Engineer: The site centres on a helical aspartate of the target, an actinomycete EscE/YscE/SsaE family type III secretion needle protein co-chaperone. The binder is a nanobody, numbered sequentially along its chain.

Target: MSLAELQQLLTAAVSGLADARAHSERATGLLGEARQALVDAQAKADPWLPSQYAQAVEGLDQLLVRLSTAEDLVSGYRARL

Starting nanobody: QVQLVETGGGLVQPGGSLRLSCAASGFNFRNSYMGWARQVPGKGLEWVSYIMRSGLAFYQDSVKGRFTISRDNAKSTVYLQMNSLKPEDTAVYYCATARLSGNGGPEIDSWGQGTQVTVSS

The predicted pose of the binder on its target:
Amino acid sequence: MSLAELQQLLTAAVSGLADARAHSERATGLLGEARQALVDAQAKADPWLPSQYAQAVEGLDQLLVRLSTAEDLVSGYRARL
Amino acid sequence: QVQLVETGGGLVQPGGSLRLSCAASGFNFRNSYMGWARQVPGKGLEWVSYIMRSGLAFYQDSVKGRFTISRDNAKSTVYLQMNSLKPEDTAVYYCATARLSGNGGPEIDSWGQGTQVTVSS
């Protein structure tokens, strides 16, 4: 594998990680819309939400942190070549 | 132990802007959810905005599009940029550490002493 081929693969990997992060952000937005719909449907001053909602949001937050870390690591390696 | 120090409050005319800052110490800032709450005179404490570890931000409906929360993990600092301020935004603003409750909303764990924001002609 040439250096040029390696750099092309690393560029594609960074792009793939950025895409995964963008999808995860969109998923979090859709969960926010679902949360609002659940709140509206209950018509209460202090509505409840399933524990699955909080777990999903916390899971997406952790995923976003990990994707950003991986993106930084791959970008840093590519920059040193 | 946990210390949260708010600055940047003041008196501003309707339509004006303020930027609040919160210097944090005594805990693992980058692994914490951070937020802002406010106490409007004659009402209870209400959350305004919070920001997760990733930078993912959430806002109360009444401030969406006008307020922007941000964090700087290197400086252990949280910001609230408040634009297009209205008289109803008049409150004491508290910086807070937060967690998600079992009901999915933010719950305040710790807060600072607060900074007064007054929006008046």

Analyst: That aspartate is target D61. In the binder's CDR2, R53 forms a salt bridge with it, S54 hydrogen-bonds to it and M52 packs against it. Binder Y33 in CDR1 and L100 in CDR3 both rest on target E58. Every structure and binding effect here is a prediction, not a measurement.

Engineer: What happens with binder swaps F58→L in CDR2 and N103→G in CDR3?

Analyst: Computed binding goes down. F58 grazes target T28 and V57, and N103 grazes the target's P47–L49 loop. The mutant has no reliable pose, so contacts cannot explain the drop.

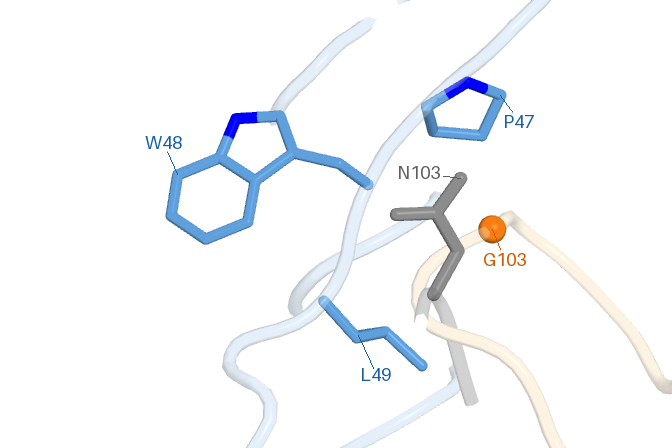
N103→G beside target P47, W48 and L49, with the old side chain gray, the new one orange and target residues blue. Here and below, any dashes link polar atoms that lie close in one sampled model; the text counts only contacts that most of the models share.

Engineer: And M52→N with S54→Y, both in CDR2?

Analyst: That is far inferior by the score. M52 covers target V57, E58 and D61, while S54 bonds to D61 beside L64. No dependable pose emerges; losing nonpolar cover or crowding the helix with tyrosine could be responsible.

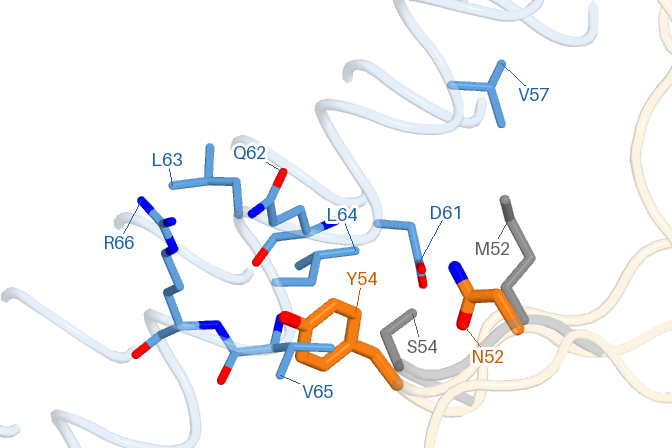
M52→N and S54→Y, laid onto the earlier pose, near target V57, D61, L64 and V65.

Engineer: Suppose S54→Y comes with L56→E, also in CDR2?

Analyst: Computed binding falls steeply. Placement is uncertain, but besides replacing the small serine, this puts a charge where leucine packs against target T28, which may be costly.

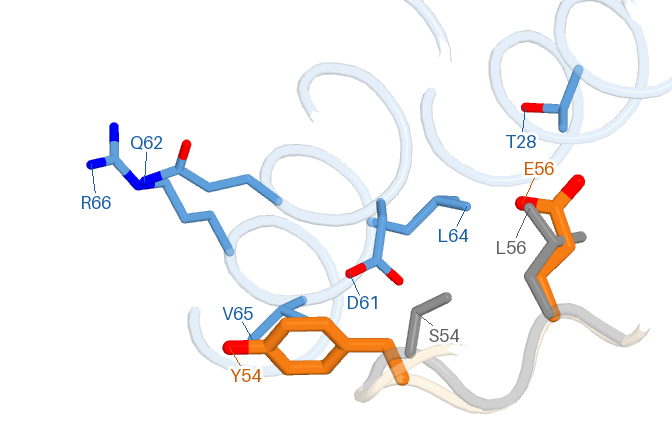
S54→Y and L56→E, laid onto the earlier pose, near target T28, D61 and L64.

Engineer: How about F58→M with N103→K?

Analyst: The mutant is inferior by the score. Both original residues touch the target only lightly, and without a trustworthy pose the cause stays open.

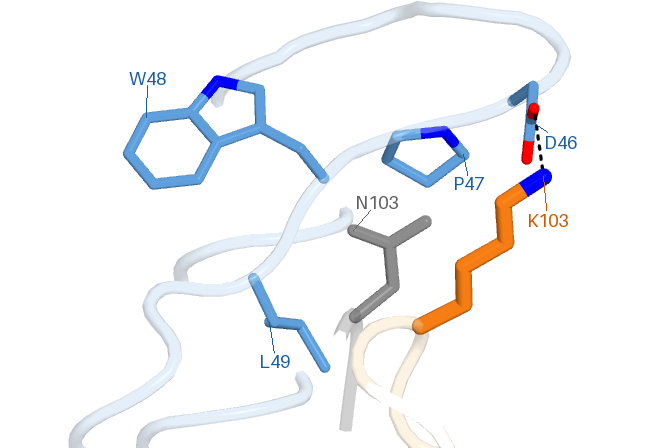
N103→K near target D46, P47, W48 and L49.

Engineer: What of R53→A with N103→M?

Analyst: Computed binding goes down. Alanine cannot form the salt bridge to target D61, a plausible cost, though the pose is unresolved and the CDR3 swap may contribute.

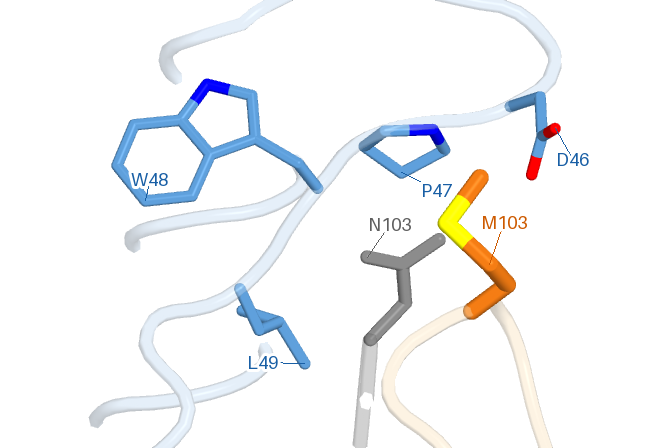
N103→M, laid onto the earlier pose, near target D46, P47, W48 and L49.

Engineer: L56→N with N103→V?

Analyst: It scores as far inferior. The model cannot settle on a placement, but polar asparagine may be a poor substitute for leucine against target T28.

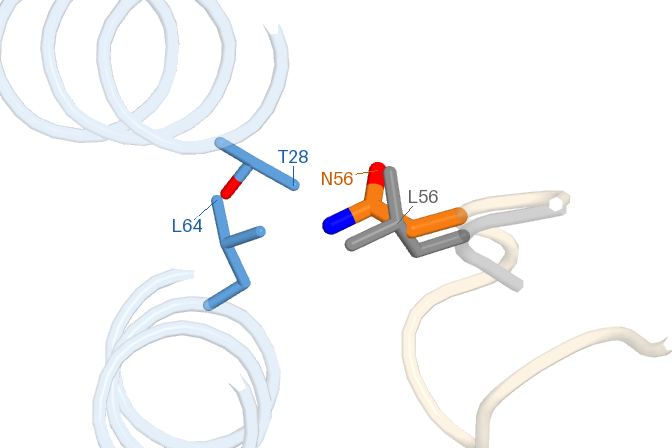
L56→N near target T28 and L64.

Engineer: What about L56→G with G105→H in CDR3?

Analyst: Computed binding drops sharply. The side chain touching target T28 disappears, and a ring arrives where glycine skims target R35. With no credible pose, either could matter.

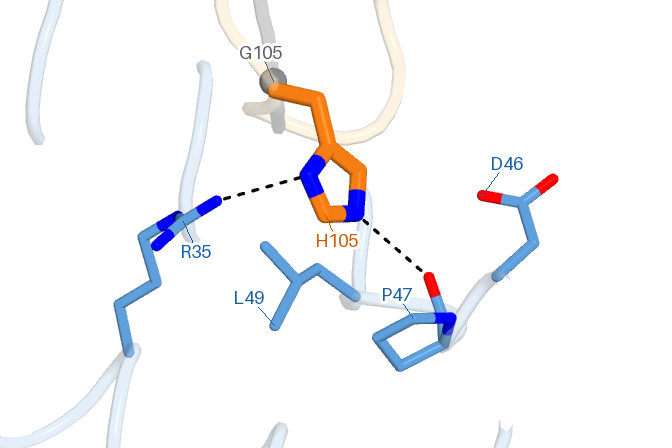
G105→H near target R35, D46, P47 and L49.

Engineer: And L56→M with G104→R in CDR3?

Analyst: Computed binding is about level. Methionine keeps target T28 and reaches L60 and D61. Arginine forms a salt bridge with target D46, where glycine only brushes R35, L49, Y53 and A54. The extra contacts bring no net gain, so the starting design remains the baseline.

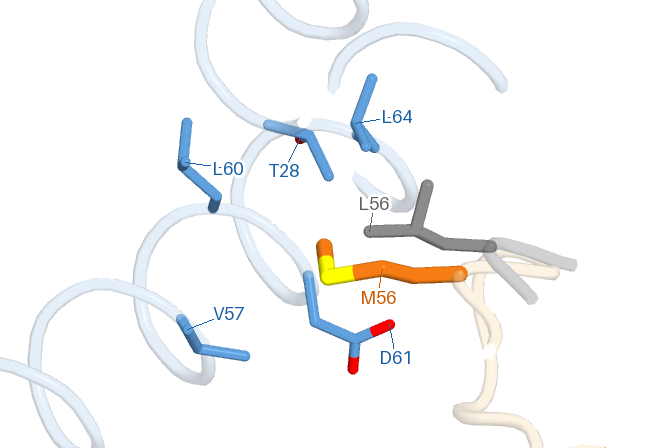
L56→M among target T28, V57, L60, D61 and L64.

Engineer: What does M52→L with G104→P do?

Analyst: It is superior by the score, and both swaps enter the baseline. Leucine keeps only target D61 of methionine's partners. Proline packs against target V39 and P47, and binder G102 gains a backbone-to-backbone hydrogen bond with target L49. Proline may stiffen CDR3 in a useful shape, though neither swap is isolated.

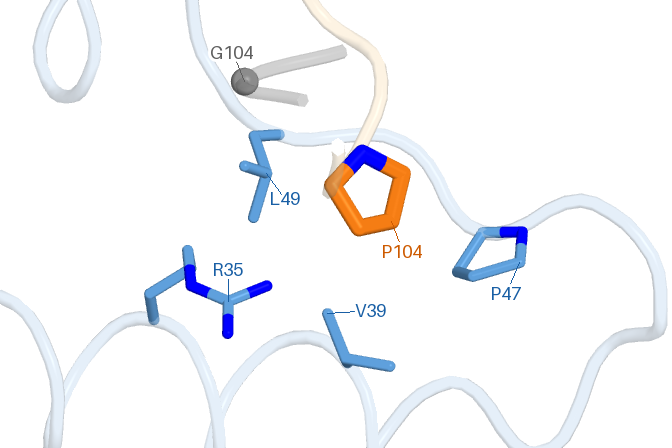
G104→P, with the old binder laid onto the new pose, near target R35, V39, P47 and L49.

Engineer: From there, S54→L with L56→S?

Analyst: Computed binding goes down. Leucine meets target L64 and V65 but loses serine's hydrogen bonds to D61, while the new serine hardly reaches T28. Binder Y33 picks up a bond to target D61, apparently too little compensation.

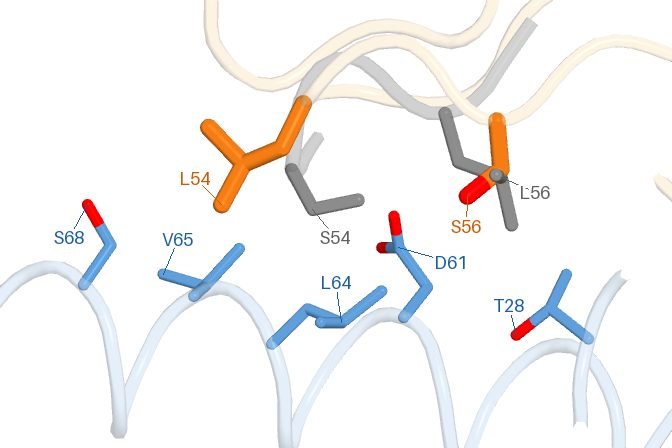
S54→L and L56→S near target T28, D61, L64 and V65.

Engineer: How does L56→F fare with G102→T in CDR3?

Analyst: Computed binding goes up greatly, making this the baseline. Leucine packs only against target T28, whereas the ring spreads across E25, T28 and G29, plausibly because glycine leaves room on that helix. Threonine keeps the backbone bond to target L49 and adds packing on W48 and S51. Binder F58 also settles against T28. Either swap may drive the gain.

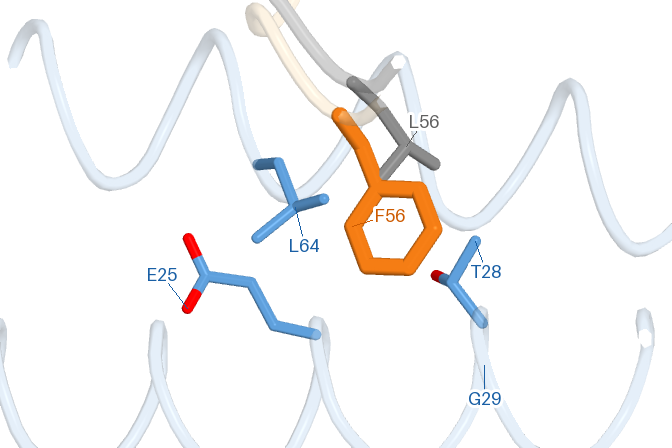
L56→F near target E25, T28, G29 and L64.

Engineer: What about R53→L with L100→F?

Analyst: The mutant is far inferior by the score. Leucine keeps the backbone bond to target D61 but forfeits the salt bridge, a likely cost. Phenylalanine touches the same target A54 and V57 as L100, while binder F58 loses target T28 and T102 loses S51.

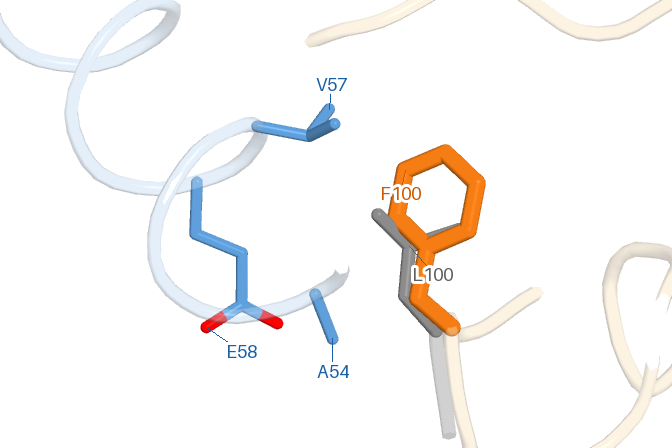
L100→F near target A54, V57 and E58.

Engineer: And F56→M with S101→L in CDR3?

Analyst: Computed binding goes down a long way. Methionine trades target E25 and G29 for L60 and D61. Leucine reaches target V57, where serine only skims A54, but binder T102 loses its L49 bond and S51 contact. The new packing may come at the price of a displaced CDR3.

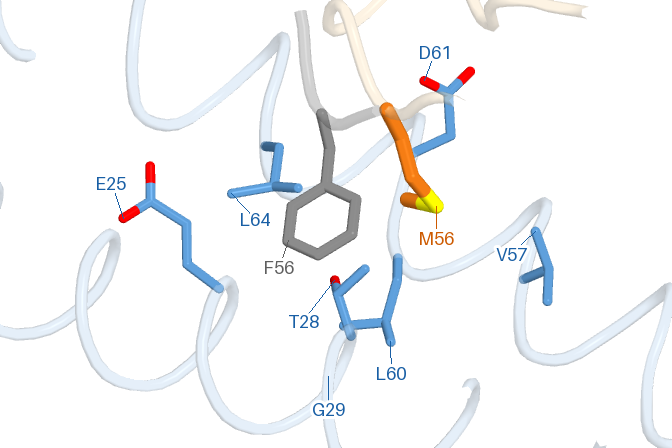
F56→M near target E25, T28, G29, L60 and D61.

Engineer: L52→F with F58→L?

Analyst: By the score, that is far inferior. In the baseline, L52 lies against target D61, and F58 against T28 and V57. A ring might crowd the aspartate, but the mutant's pose is too uncertain to tell.

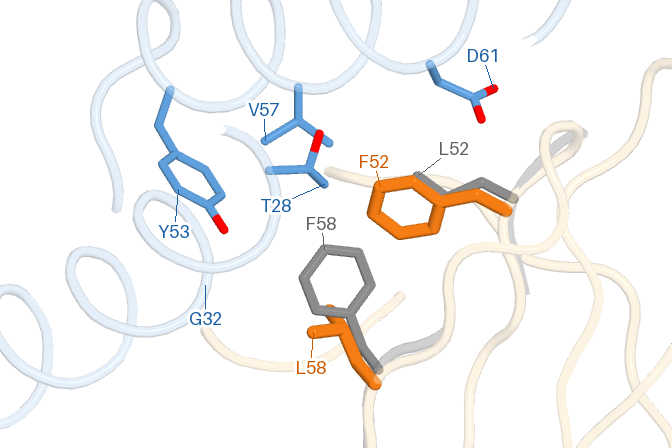
L52→F and F58→L near target T28, V57 and D61.

Engineer: What happens with L100→I and T102→A?

Analyst: Computed binding declines. Isoleucine adds target Y53 to A54 and V57. Alanine keeps the backbone bond to target L49 but gives up W48 and S51, suggesting that threonine's side chain is useful. Binder F58 also loses target T28.

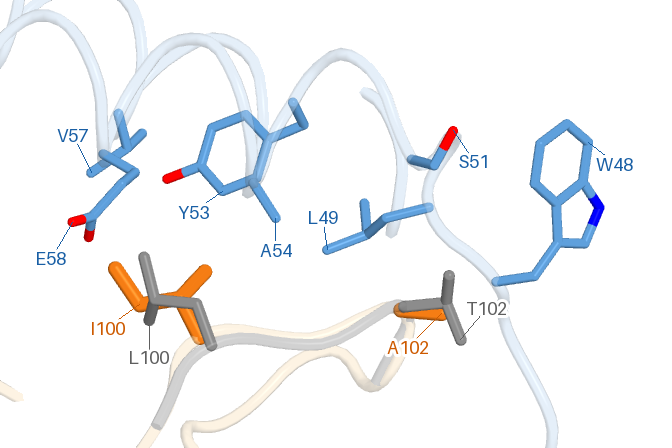
L100→I and T102→A near target W48, L49, S51, Y53, A54 and V57.

Engineer: How about F56→Y with F58→P?

Analyst: It comes out inferior by the score. Tyrosine holds target T28 but not E25 or G29, and proline makes no lasting contact in place of T28 and V57. The hydroxyl may fit poorly, or proline may distort the backbone.

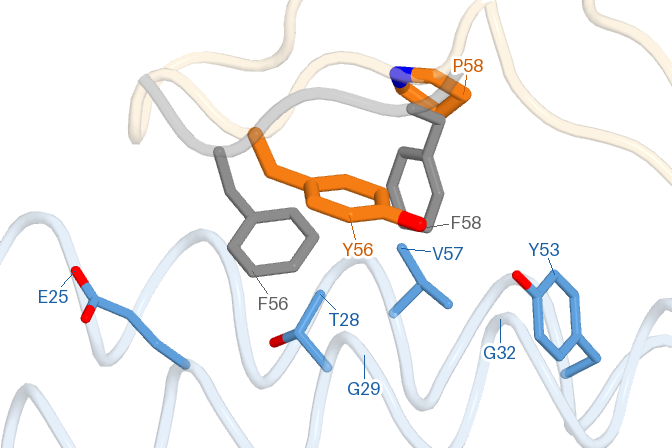
F56→Y and F58→P near target E25, T28, G29 and V57.

Engineer: And S54→A with F58→T?

Analyst: Computed binding goes up, and both swaps join the baseline. Alanine loses serine's side-chain bond to target D61 but keeps the backbone bond and L64 packing. Threonine touches target R35 instead of T28 and V57. The binder's framework D61 and K64 now hydrogen-bond to target Q36, perhaps outweighing the contacts F56 loses with target E25 and L100 with V57. Binder D61 does, however, approach the like-charged target D40.

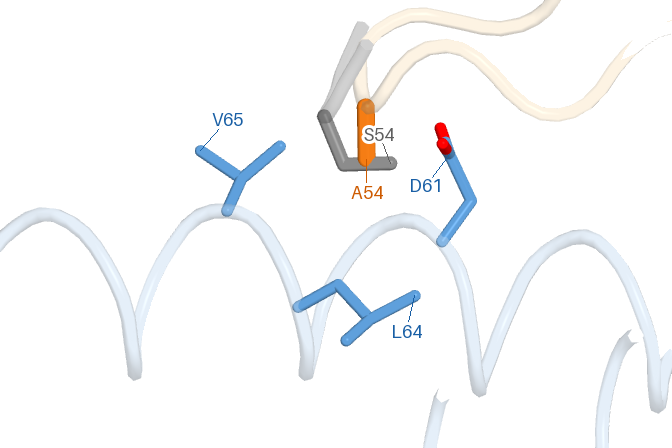
S54→A near target D61, L64 and V65.

Engineer: Which design is best overall?

Analyst: That one, carrying M52→L, S54→A, L56→F, F58→T, G102→T and G104→P. It is far superior to the start by the score, with a confidently predicted interface.

Final nanobody: QVQLVETGGGLVQPGGSLRLSCAASGFNFRNSYMGWARQVPGKGLEWVSYILRAGFATYQDSVKGRFTISRDNAKSTVYLQMNSLKPEDTAVYYCATARLSTNPGPEIDSWGQGTQVTVSS

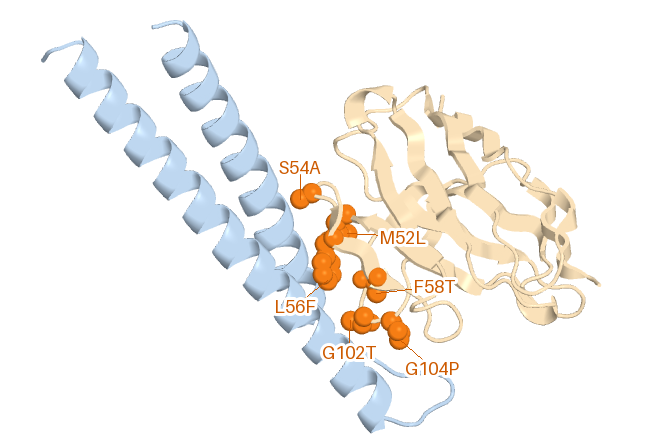
The final complex, with the target pale blue, the binder pale orange and side chains that differ from the start as orange spheres.

Engineer: So what does this target want from a binder?

Analyst: The predictions favor surrounding target D61 with arginine at binder position 53 for the salt bridge, leucine at 52, and a small residue at 54 whose backbone can bond to it. They favor phenylalanine at 56 against target T28, and threonine at 58 by R35, with the framework reaching Q36. Binder Y33 and L100 cover target E58. In CDR3, they favor threonine at 102, bonded through its backbone to target L49, and proline at 104 against V39 and P47.

They disfavor losing R53, bulk at 54, polar or tiny residues at 56, and asparagine or phenylalanine at 52. Every mutant replacing N103 is also inferior by the score, for unclear reasons. Because all swaps come in pairs, these single-position preferences remain inferences.